# Side-chain changes in a nanobody designed against a SnoaL-like protein

The target is a SnoaL-like domain-containing protein from Erythrobacteraceae.

Target sequence: MSTSNDPRDELAIRNLIARMAQTADRGTVDDYAPMLAPDARWIMPTGDPAVGPDAILDGVRARRAAGTAGPGSGTRHMITTTTVDVQGDSANALSYWLYLSTGTDPKILMTGVYTDTFRRDPAGWVFVQRISALE

Starting nanobody, numbered sequentially along the chain: QVQLQESGGGLVQAGGSLRLSCKASGITVSKSHVTWYRQAPGKERELVALIFFLGVTRTVDSVKGRFTISRDNVQNTVYLEMNNLKPEDTAVYYCNALDLRKWKVYWGQGTQVTVSS

Modelled complex:
């Protein structure tokens, strides 16, 4: 068998994408770390990429300090239409997202796309790259 | 070097108005998310209002309809217009800016607002 098409891999990746969004909204900064490969990269909609988990977490801290994400920010990341393609120990996903305010009068603030890549590590699937784009 | 300078605070009677300014240098407010926070004595800092780089704004429920955040790109300045002020609005008001090039946040030094009854 040269490849594996285990549907559990796709489910794990879909849960990981969902967990990343929930961590952005409700989790701690440290909750990000186990989801990231040691060589992970986040390519932001503007500006410089975040290279490595330390840079990614610094970016998370900055966005929380700005009040644009995290617990108490009144915001929510909604992952919507998602496709996942698994190829052995690697995977790709494309997800549409909505970034919205919460509460009694919720509003869509921004929309966009994540283009994600993943690797299977011994403890499970992890993010290798996220390209975030506004659309 | 990045600097954010708040101004416009002071003492005002309840029901009055103030406009706070956050003037930026070293970064561009139209390429930043800019947020106003406030901190009353003995309390944690709380978000008041923010403006995203594309111009969308948010205000928290406690000040909705009374406070308005706006931006002047020519002056590189963000404002907080505060109307119908109440004693519970008494706090030090801080701006911060999340620079979208480096994705780093910078803070101002704060300006005191005191609302007397």
């Amino acid at each position: 068998m040269s490849t594996s098409n285990d549907p559990r891999d796709e489910l794990a990746i879909r849960n990981l994408i969902a967990r990343m969004a929930q961590t952005a909204d409700r989790g701690t900064v440290d909750d990000y770390a186990p989801m990231l490969a040691p060589d992970a990269r986040w390519i932001m909609p503007t500006g410089d990429p975040a290279v490595g988990p330390d840079a990614i977490l610094d970016g998370v801290r900055a966005r929380r300090a700005a009040g644009t994400a995290g617990p108490g920010s009144g915001t929510r990341h909604m992952i919507t239409t998602t496709t996942v393609d698994v190829q052995g120990d690697s995977a790709n996903a494309l997800s549409y997202w909505l970034y919205l305010s919460t509460g009694t009068d919720p509003k869509i603030l921004m929309t966009g796309v994540y283009t994600d890549t993943f690797r299977r590590d011994p403890a499970g699937w992890v993010f290798v790259q996220r390209i975030s784009a506004l659309e | 070097q990045v600097q954010l300078q708040e101004s416009g605070g002071g003492l005002v009677q309840a029901g009055g108005s103030l406009r706070l300014s956050c003037k930026a240098s070293g970064i561009t407010v139209s390429k930043s998310h800019v947020t106003w926070y406030r901190q009353a004595p003995g309390k944690e800092r709380e978000l008041v209002a923010l403006i995203f780089f594309l111009g969308v704004t948010r205000t928290v429920d406690s000040v909705k309809g009374r406070f308005t955040i706006s931006r002047d790109n020519v002056q590189n300045t963000v404002y907080l217009e505060m109307n119908n002020l109440k004693p519970e609005d008494t706090a030090v008001y801080y701006c911060n800016a999340l620079d979208l090039r480096k994705w780093k946040v910078y803070w101002g030094q704060g300006t005191q607002v005191t609302v007397s009854s």

All structures and effects on binding described here come from calculation rather than experiment.

## Binder positions 103 and 58

W103E, in CDR3, leaves predicted affinity about where it was. The binder's W103 packs against the target's M44 and R63 and hydrogen-bonds to the backbone of T46, whereas glutamate forms a salt bridge with R63. The charge pair may roughly offset the loss of the ring's contacts. The starting design remains the incumbent, the best design so far, on which each new mutant is built.

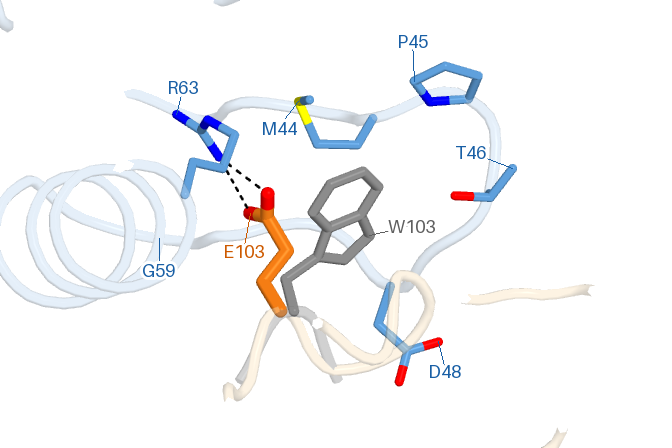
W103E near the target's M44, T46 and R63, with the old side chain in gray, the new one in orange and target residues in blue. Each close-up shows one of several predicted models, with close polar atoms joined by dashes; the description keeps to bonds found in a majority of the models.

R58H, in CDR2, is expected to enhance affinity and is carried forward. Histidine keeps the arginine's hydrogen bond to the backbone of target S73 and packs against S101 instead of L109, while binder L47 shifts from target G67 to S73. A shorter, less flexible polar side chain may settle more easily against this loop.

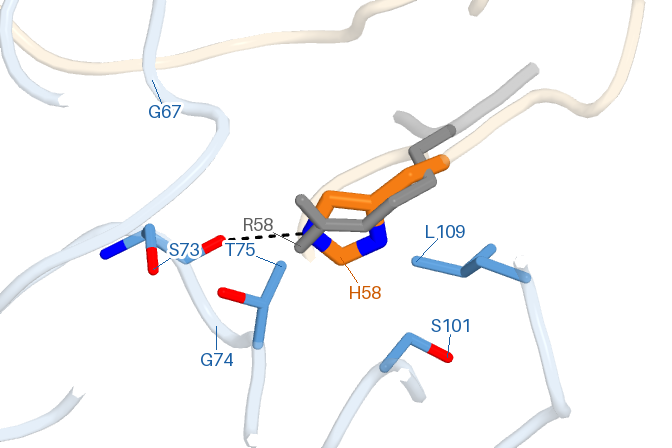
R58H beside the target's S73, S101 and L109.

## CDR3, the target's helix and nearby loops

The CDR3 mutant L98W is a far poorer predicted binder and is discarded. In the incumbent, L98 lies against A62, R63 and A66 of a target helix. The mutant cannot be placed reliably on the target, so its contacts are unknown, but an indole ring is plausibly too large for the space that leucine fills.

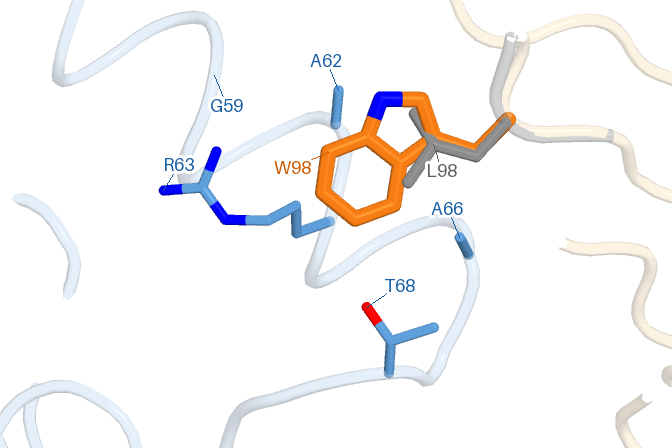
L98W laid onto the incumbent's pose, near the target's A62, R63 and A66.

L98I/L100I is also expected to reduce affinity sharply, and is dropped. No dependable binding arrangement emerges. Before the changes, binder L98 packs on the helix and L100 makes a backbone hydrogen bond to target T46. Isoleucine branches next to the main chain, which could disturb either contact or the shape of CDR3, but this mutant cannot apportion the loss.

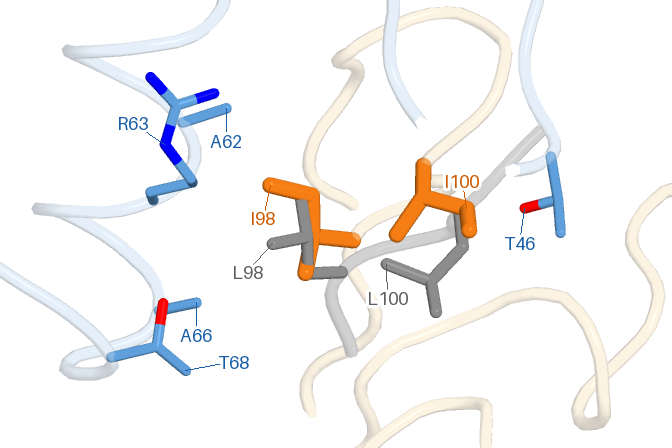
L98I/L100I with the target's T46, A62, R63 and A66.

L50N/L100M, spanning CDR2 and CDR3, gives a poorer predicted binder and is not kept. Methionine preserves the backbone bond to target T46. Binder L50 only grazes target A66, G67 and T68, and asparagine grazes G67 alone. Nearby, binder H58 loses its hydrogen bond to target S73, and T35 no longer packs on target A66. A loosened fit along this stretch may be responsible, although neither change is tested separately.

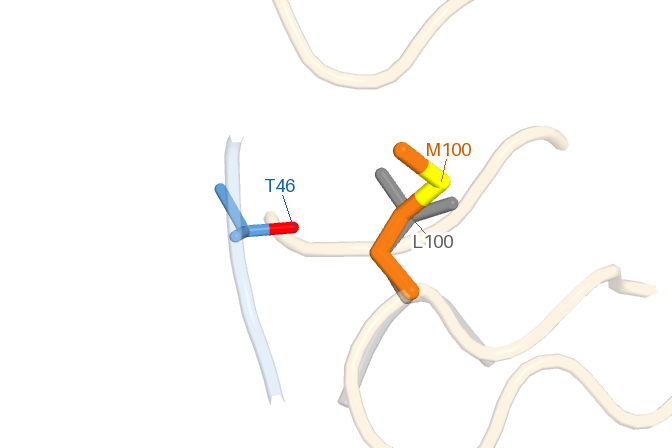
The L100M change next to the target's T46.

With N96F/L98Y in CDR3, predicted affinity falls steeply, and the incumbent stays. Binder N96 hydrogen-bonds to the backbone of target A65, next to the helix surface covered by L98. The mutant yields no trustworthy model of the complex. Aromatic rings at both positions may crowd a helix face whose small alanines invite a close approach.

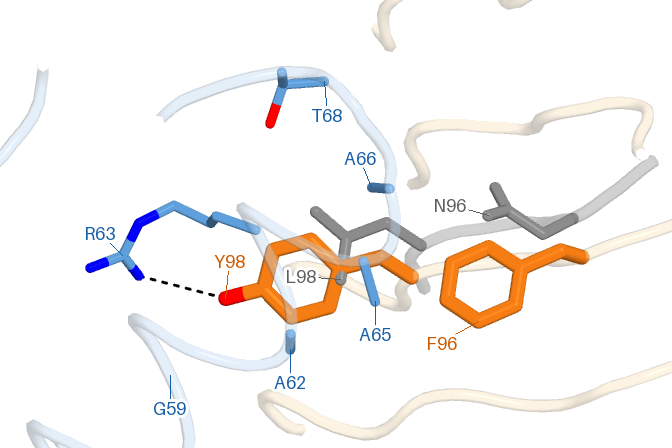
N96F/L98Y at the target helix carrying A62, R63, A65 and A66.

R101F, again in CDR3, makes a much poorer predicted binder and is set aside. Binder R101 meets target D48 through a hydrogen bond between their backbones, which phenylalanine could in principle retain. The mutant's placement is too uncertain to show what happens, but a rigid, nonpolar ring may suit this acidic loop less well than a flexible, charged chain.

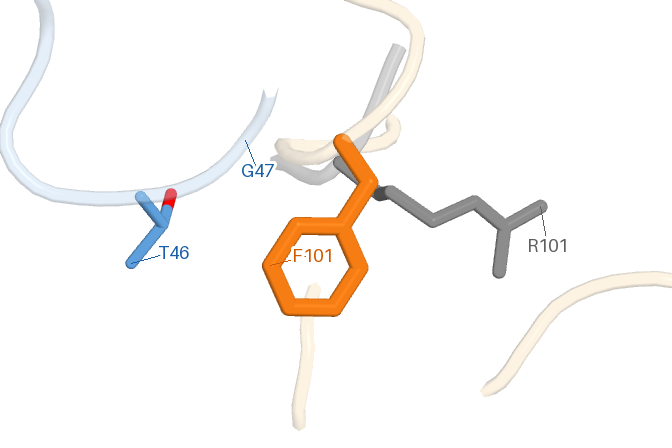
R101F near the target's T46 and G47.

R101K is a better predicted binder and becomes the incumbent. Lysine keeps the backbone hydrogen bond to target D48 and adds a salt bridge to its side chain. Elsewhere, binder W103 gains packing on target P45, while the salt bridge between binder K64 and target D105 disappears. The new charge pair may help in this setting, though it is only part of a wider adjustment.

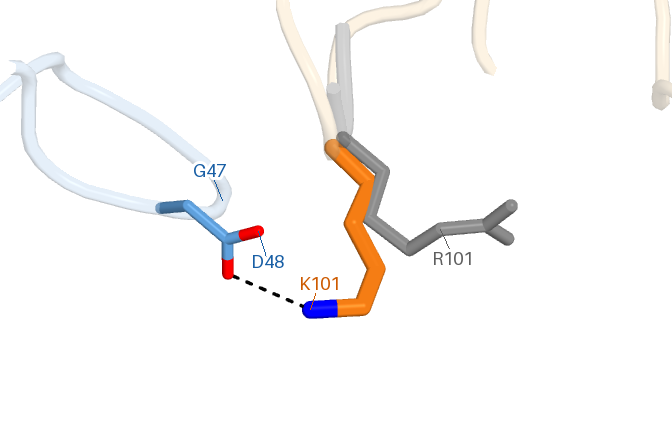
R101K beside the target's G47 and D48.

## CDR1 and CDR2 around the target's T68

F52L, in CDR2, is expected to reduce affinity and is rejected. The binder's F52 spans target T68 and the strand residues Y99, L109 and M110, of which leucine reaches only M110. Binder T35 and Y37 also lose packing against the target helix. The smaller side chain covers less of a largely hydrophobic patch, which seems to matter in this background.

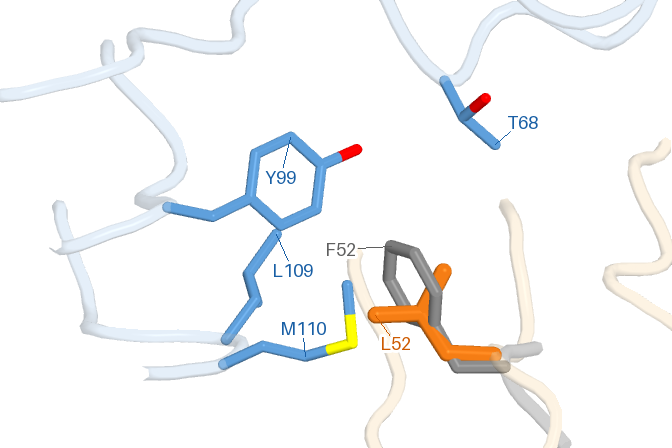
F52L against the target's T68, Y99, L109 and M110.

The CDR1 change H33T lowers predicted affinity greatly and goes no further. Binder H33 rests against target T68, and without it no reliable arrangement of the complex is found. Threonine may be too short to reach, or may support the neighboring binder loops less well. The histidine's modest contact does not by itself explain so large an effect.

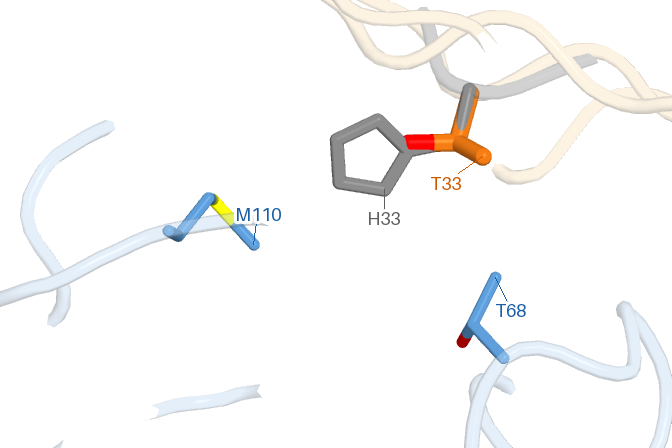
H33T near the target's T68 and M110.

L50F, in CDR2, is predicted to bind about as well as the incumbent and is not adopted. Leucine now packs on target T68, and phenylalanine extends that contact to T75 and L109. However, binder Y37 loses its hydrogen bond and packing with target A65, and T35 loses packing on A66. The ring appears to gain contact on the strands at the expense of the helix.

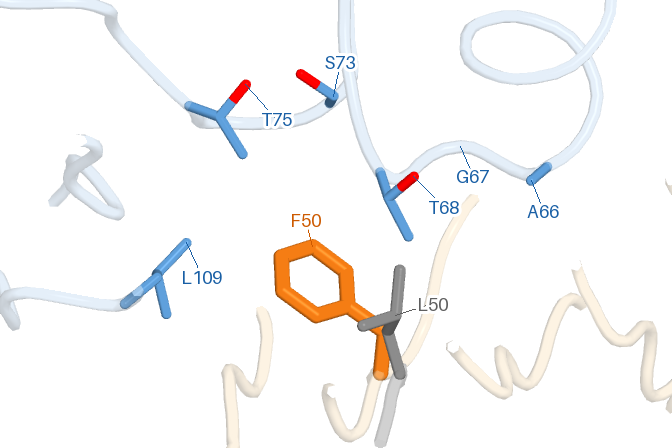
L50F among the target's T68, T75 and L109.

## CDR3 opposite the target's R63, A65 and A66

N96L/W103E is expected to enhance affinity, and both changes enter the incumbent. At binder position 96, a hydrogen bond to the backbone of target A65 gives way to packing on A66. At 103, a salt bridge with target R63 replaces tryptophan's contacts with M44, P45, T46 and R63. Binder L100 loses its backbone bond to target T46, but L50, F53 and H58 gain packing on target G67, T46 and L109, respectively. Since W103E alone was neutral in the starting design, the leucine or the combination is the likelier source of the gain.

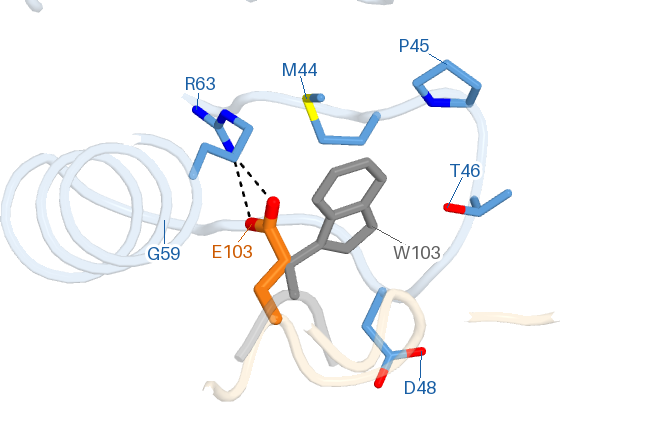
The W103E change with the target's M44, P45, T46 and R63.

The reversion L96N, which leaves E103 in place, is a far poorer predicted binder, so leucine stays. Asparagine recovers the hydrogen bond to target A65 but gives up packing on A66, and binder L50 and H58 lose contact with target G67 and G74. This mutant isolates position 96 and shows that leucine matters when glutamate occupies 103. Covering the alanine's methyl group is probably worth more than a hydrogen bond that must compete with water.

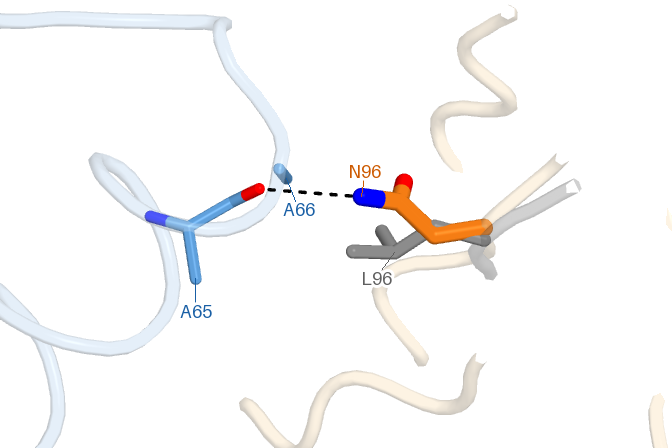
L96N facing the target's A65 and A66.

## CDR2 and CDR3 across the target's strands, helix and loops

F52L, made this time in the incumbent carrying L96 and E103, has little effect on predicted affinity and is not retained. As before, leucine keeps target M110 and loses T68, Y99 and L109. Here, though, binder T35 and Y37 hold their helix contacts, and L96 gains packing on target A65. A firmer seat on the helix may make the ring at 52 less important.

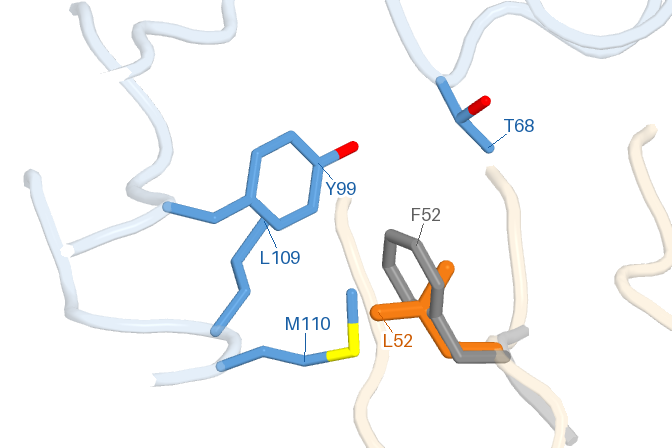
F52L in the later incumbent, with the target's T68, Y99, L109 and M110.

F52V/L54Q, both in CDR2, is expected to reduce affinity, and the incumbent is kept. Valine contacts only target L109 within the patch that phenylalanine covers. Position 54 stays peripheral, with leucine brushing target L134 and glutamine brushing L109, M110 and L134. Binder H33 and F53 pick up target M110, but T35 and Y37 lose packing on the helix, as in the first F52L mutant. That shared loss may explain the outcome, which cannot be assigned to either change alone.

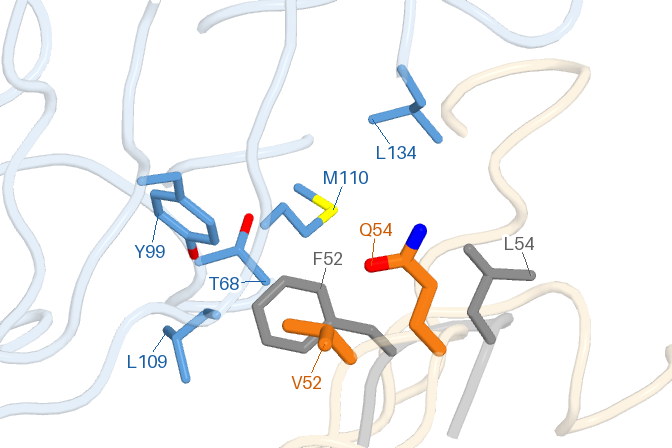
F52V/L54Q near the target's Y99, L109, M110 and L134.

L98I on its own is a poorer predicted binder and is discarded. Isoleucine packs on the same target residues as leucine, A62, R63 and A66, so the contacts offer little explanation, although binder H58 does lose target L109. Together with the earlier mutants at 98, the result suggests that the helix favors leucine's particular shape, beyond its hydrophobicity.

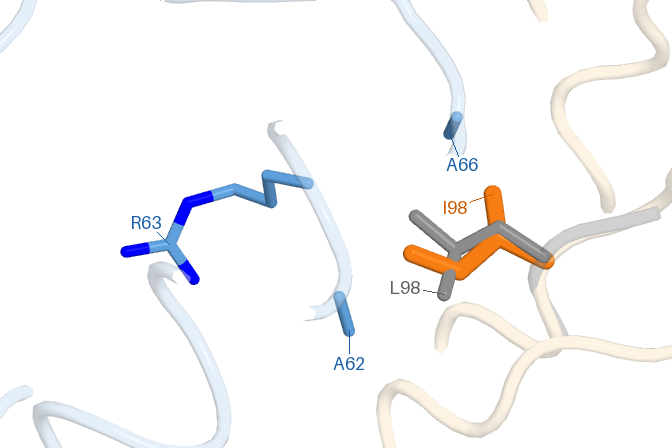
L98I against the target's A62, R63 and A66.

H58N leaves expected affinity essentially unchanged, and histidine remains. Binder H58 hydrogen-bonds to the backbone of target S73 and packs on G74, T75 and L109, whereas asparagine retains only L109. The bond to S73 therefore looks dispensable here. Compactness, which histidine and asparagine share and arginine lacks, may count for more.

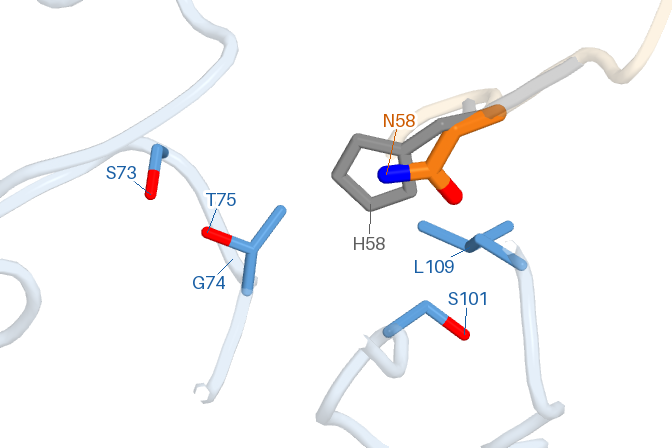
H58N beside the target's S73, G74, T75 and L109.

The reversion K101R is a comparable predicted binder, and lysine is kept. Arginine makes only glancing contact with target G47 and D48, losing both the backbone hydrogen bond and the salt bridge to D48. Lysine's earlier advantage thus seems to depend on the background, and these bonds may matter less once L96 and E103 are present.

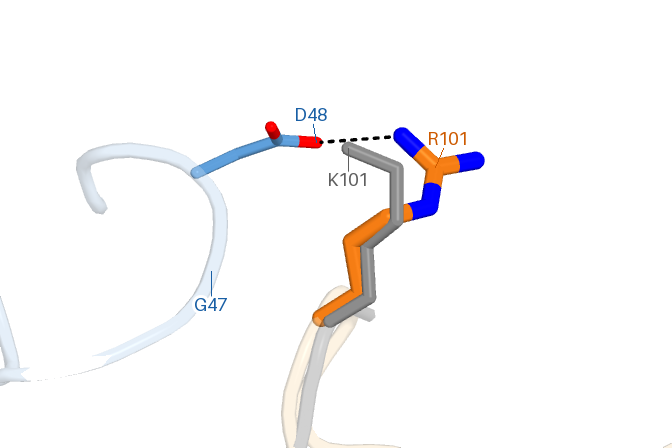
K101R near the target's G47 and D48.

## The complete interface

The best design overall carries R58H/N96L/R101K/W103E. It is a far better predicted binder than the starting nanobody, and its interface is modelled with confidence.

Final nanobody: QVQLQESGGGLVQAGGSLRLSCKASGITVSKSHVTWYRQAPGKERELVALIFFLGVTHTVDSVKGRFTISRDNVQNTVYLEMNNLKPEDTAVYYCLALDLKKEKVYWGQGTQVTVSS

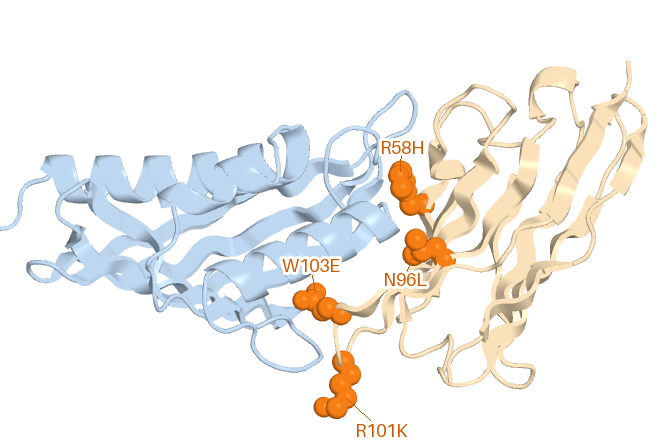
The whole final complex, with the target in pale blue, the binder in pale orange and side chains that differ from the start as orange spheres.

The predictions favor a close, nonpolar fit to the target helix from A62 to A66, supplied by leucines at binder positions 96 and 98. Beside them, binder T35 and Y37 hydrogen-bond to the target backbone from A65 to G67, though neither is varied here. Binder H33, against target T68, appears important to keep. Position 52 is best served by a sizeable hydrophobic residue over target Y99, L109 and M110, with phenylalanine the safer choice and leucine tolerated in the later background. Position 58 suits a compact polar side chain, either histidine or asparagine.

Charged residues fit around this core. Lysine or arginine is accepted at binder 101, near target D48, and glutamate at 103 pairs with target R63, although it shows no predicted benefit alone. The predictions argue against tryptophan or isoleucine at binder 98, aromatic rings at 96 and 98 together, asparagine at 96 in the final background, phenylalanine at 101 and threonine at 33. Extra contact on the target's strands brings no expected gain in the mutants where it comes with a looser hold on the helix.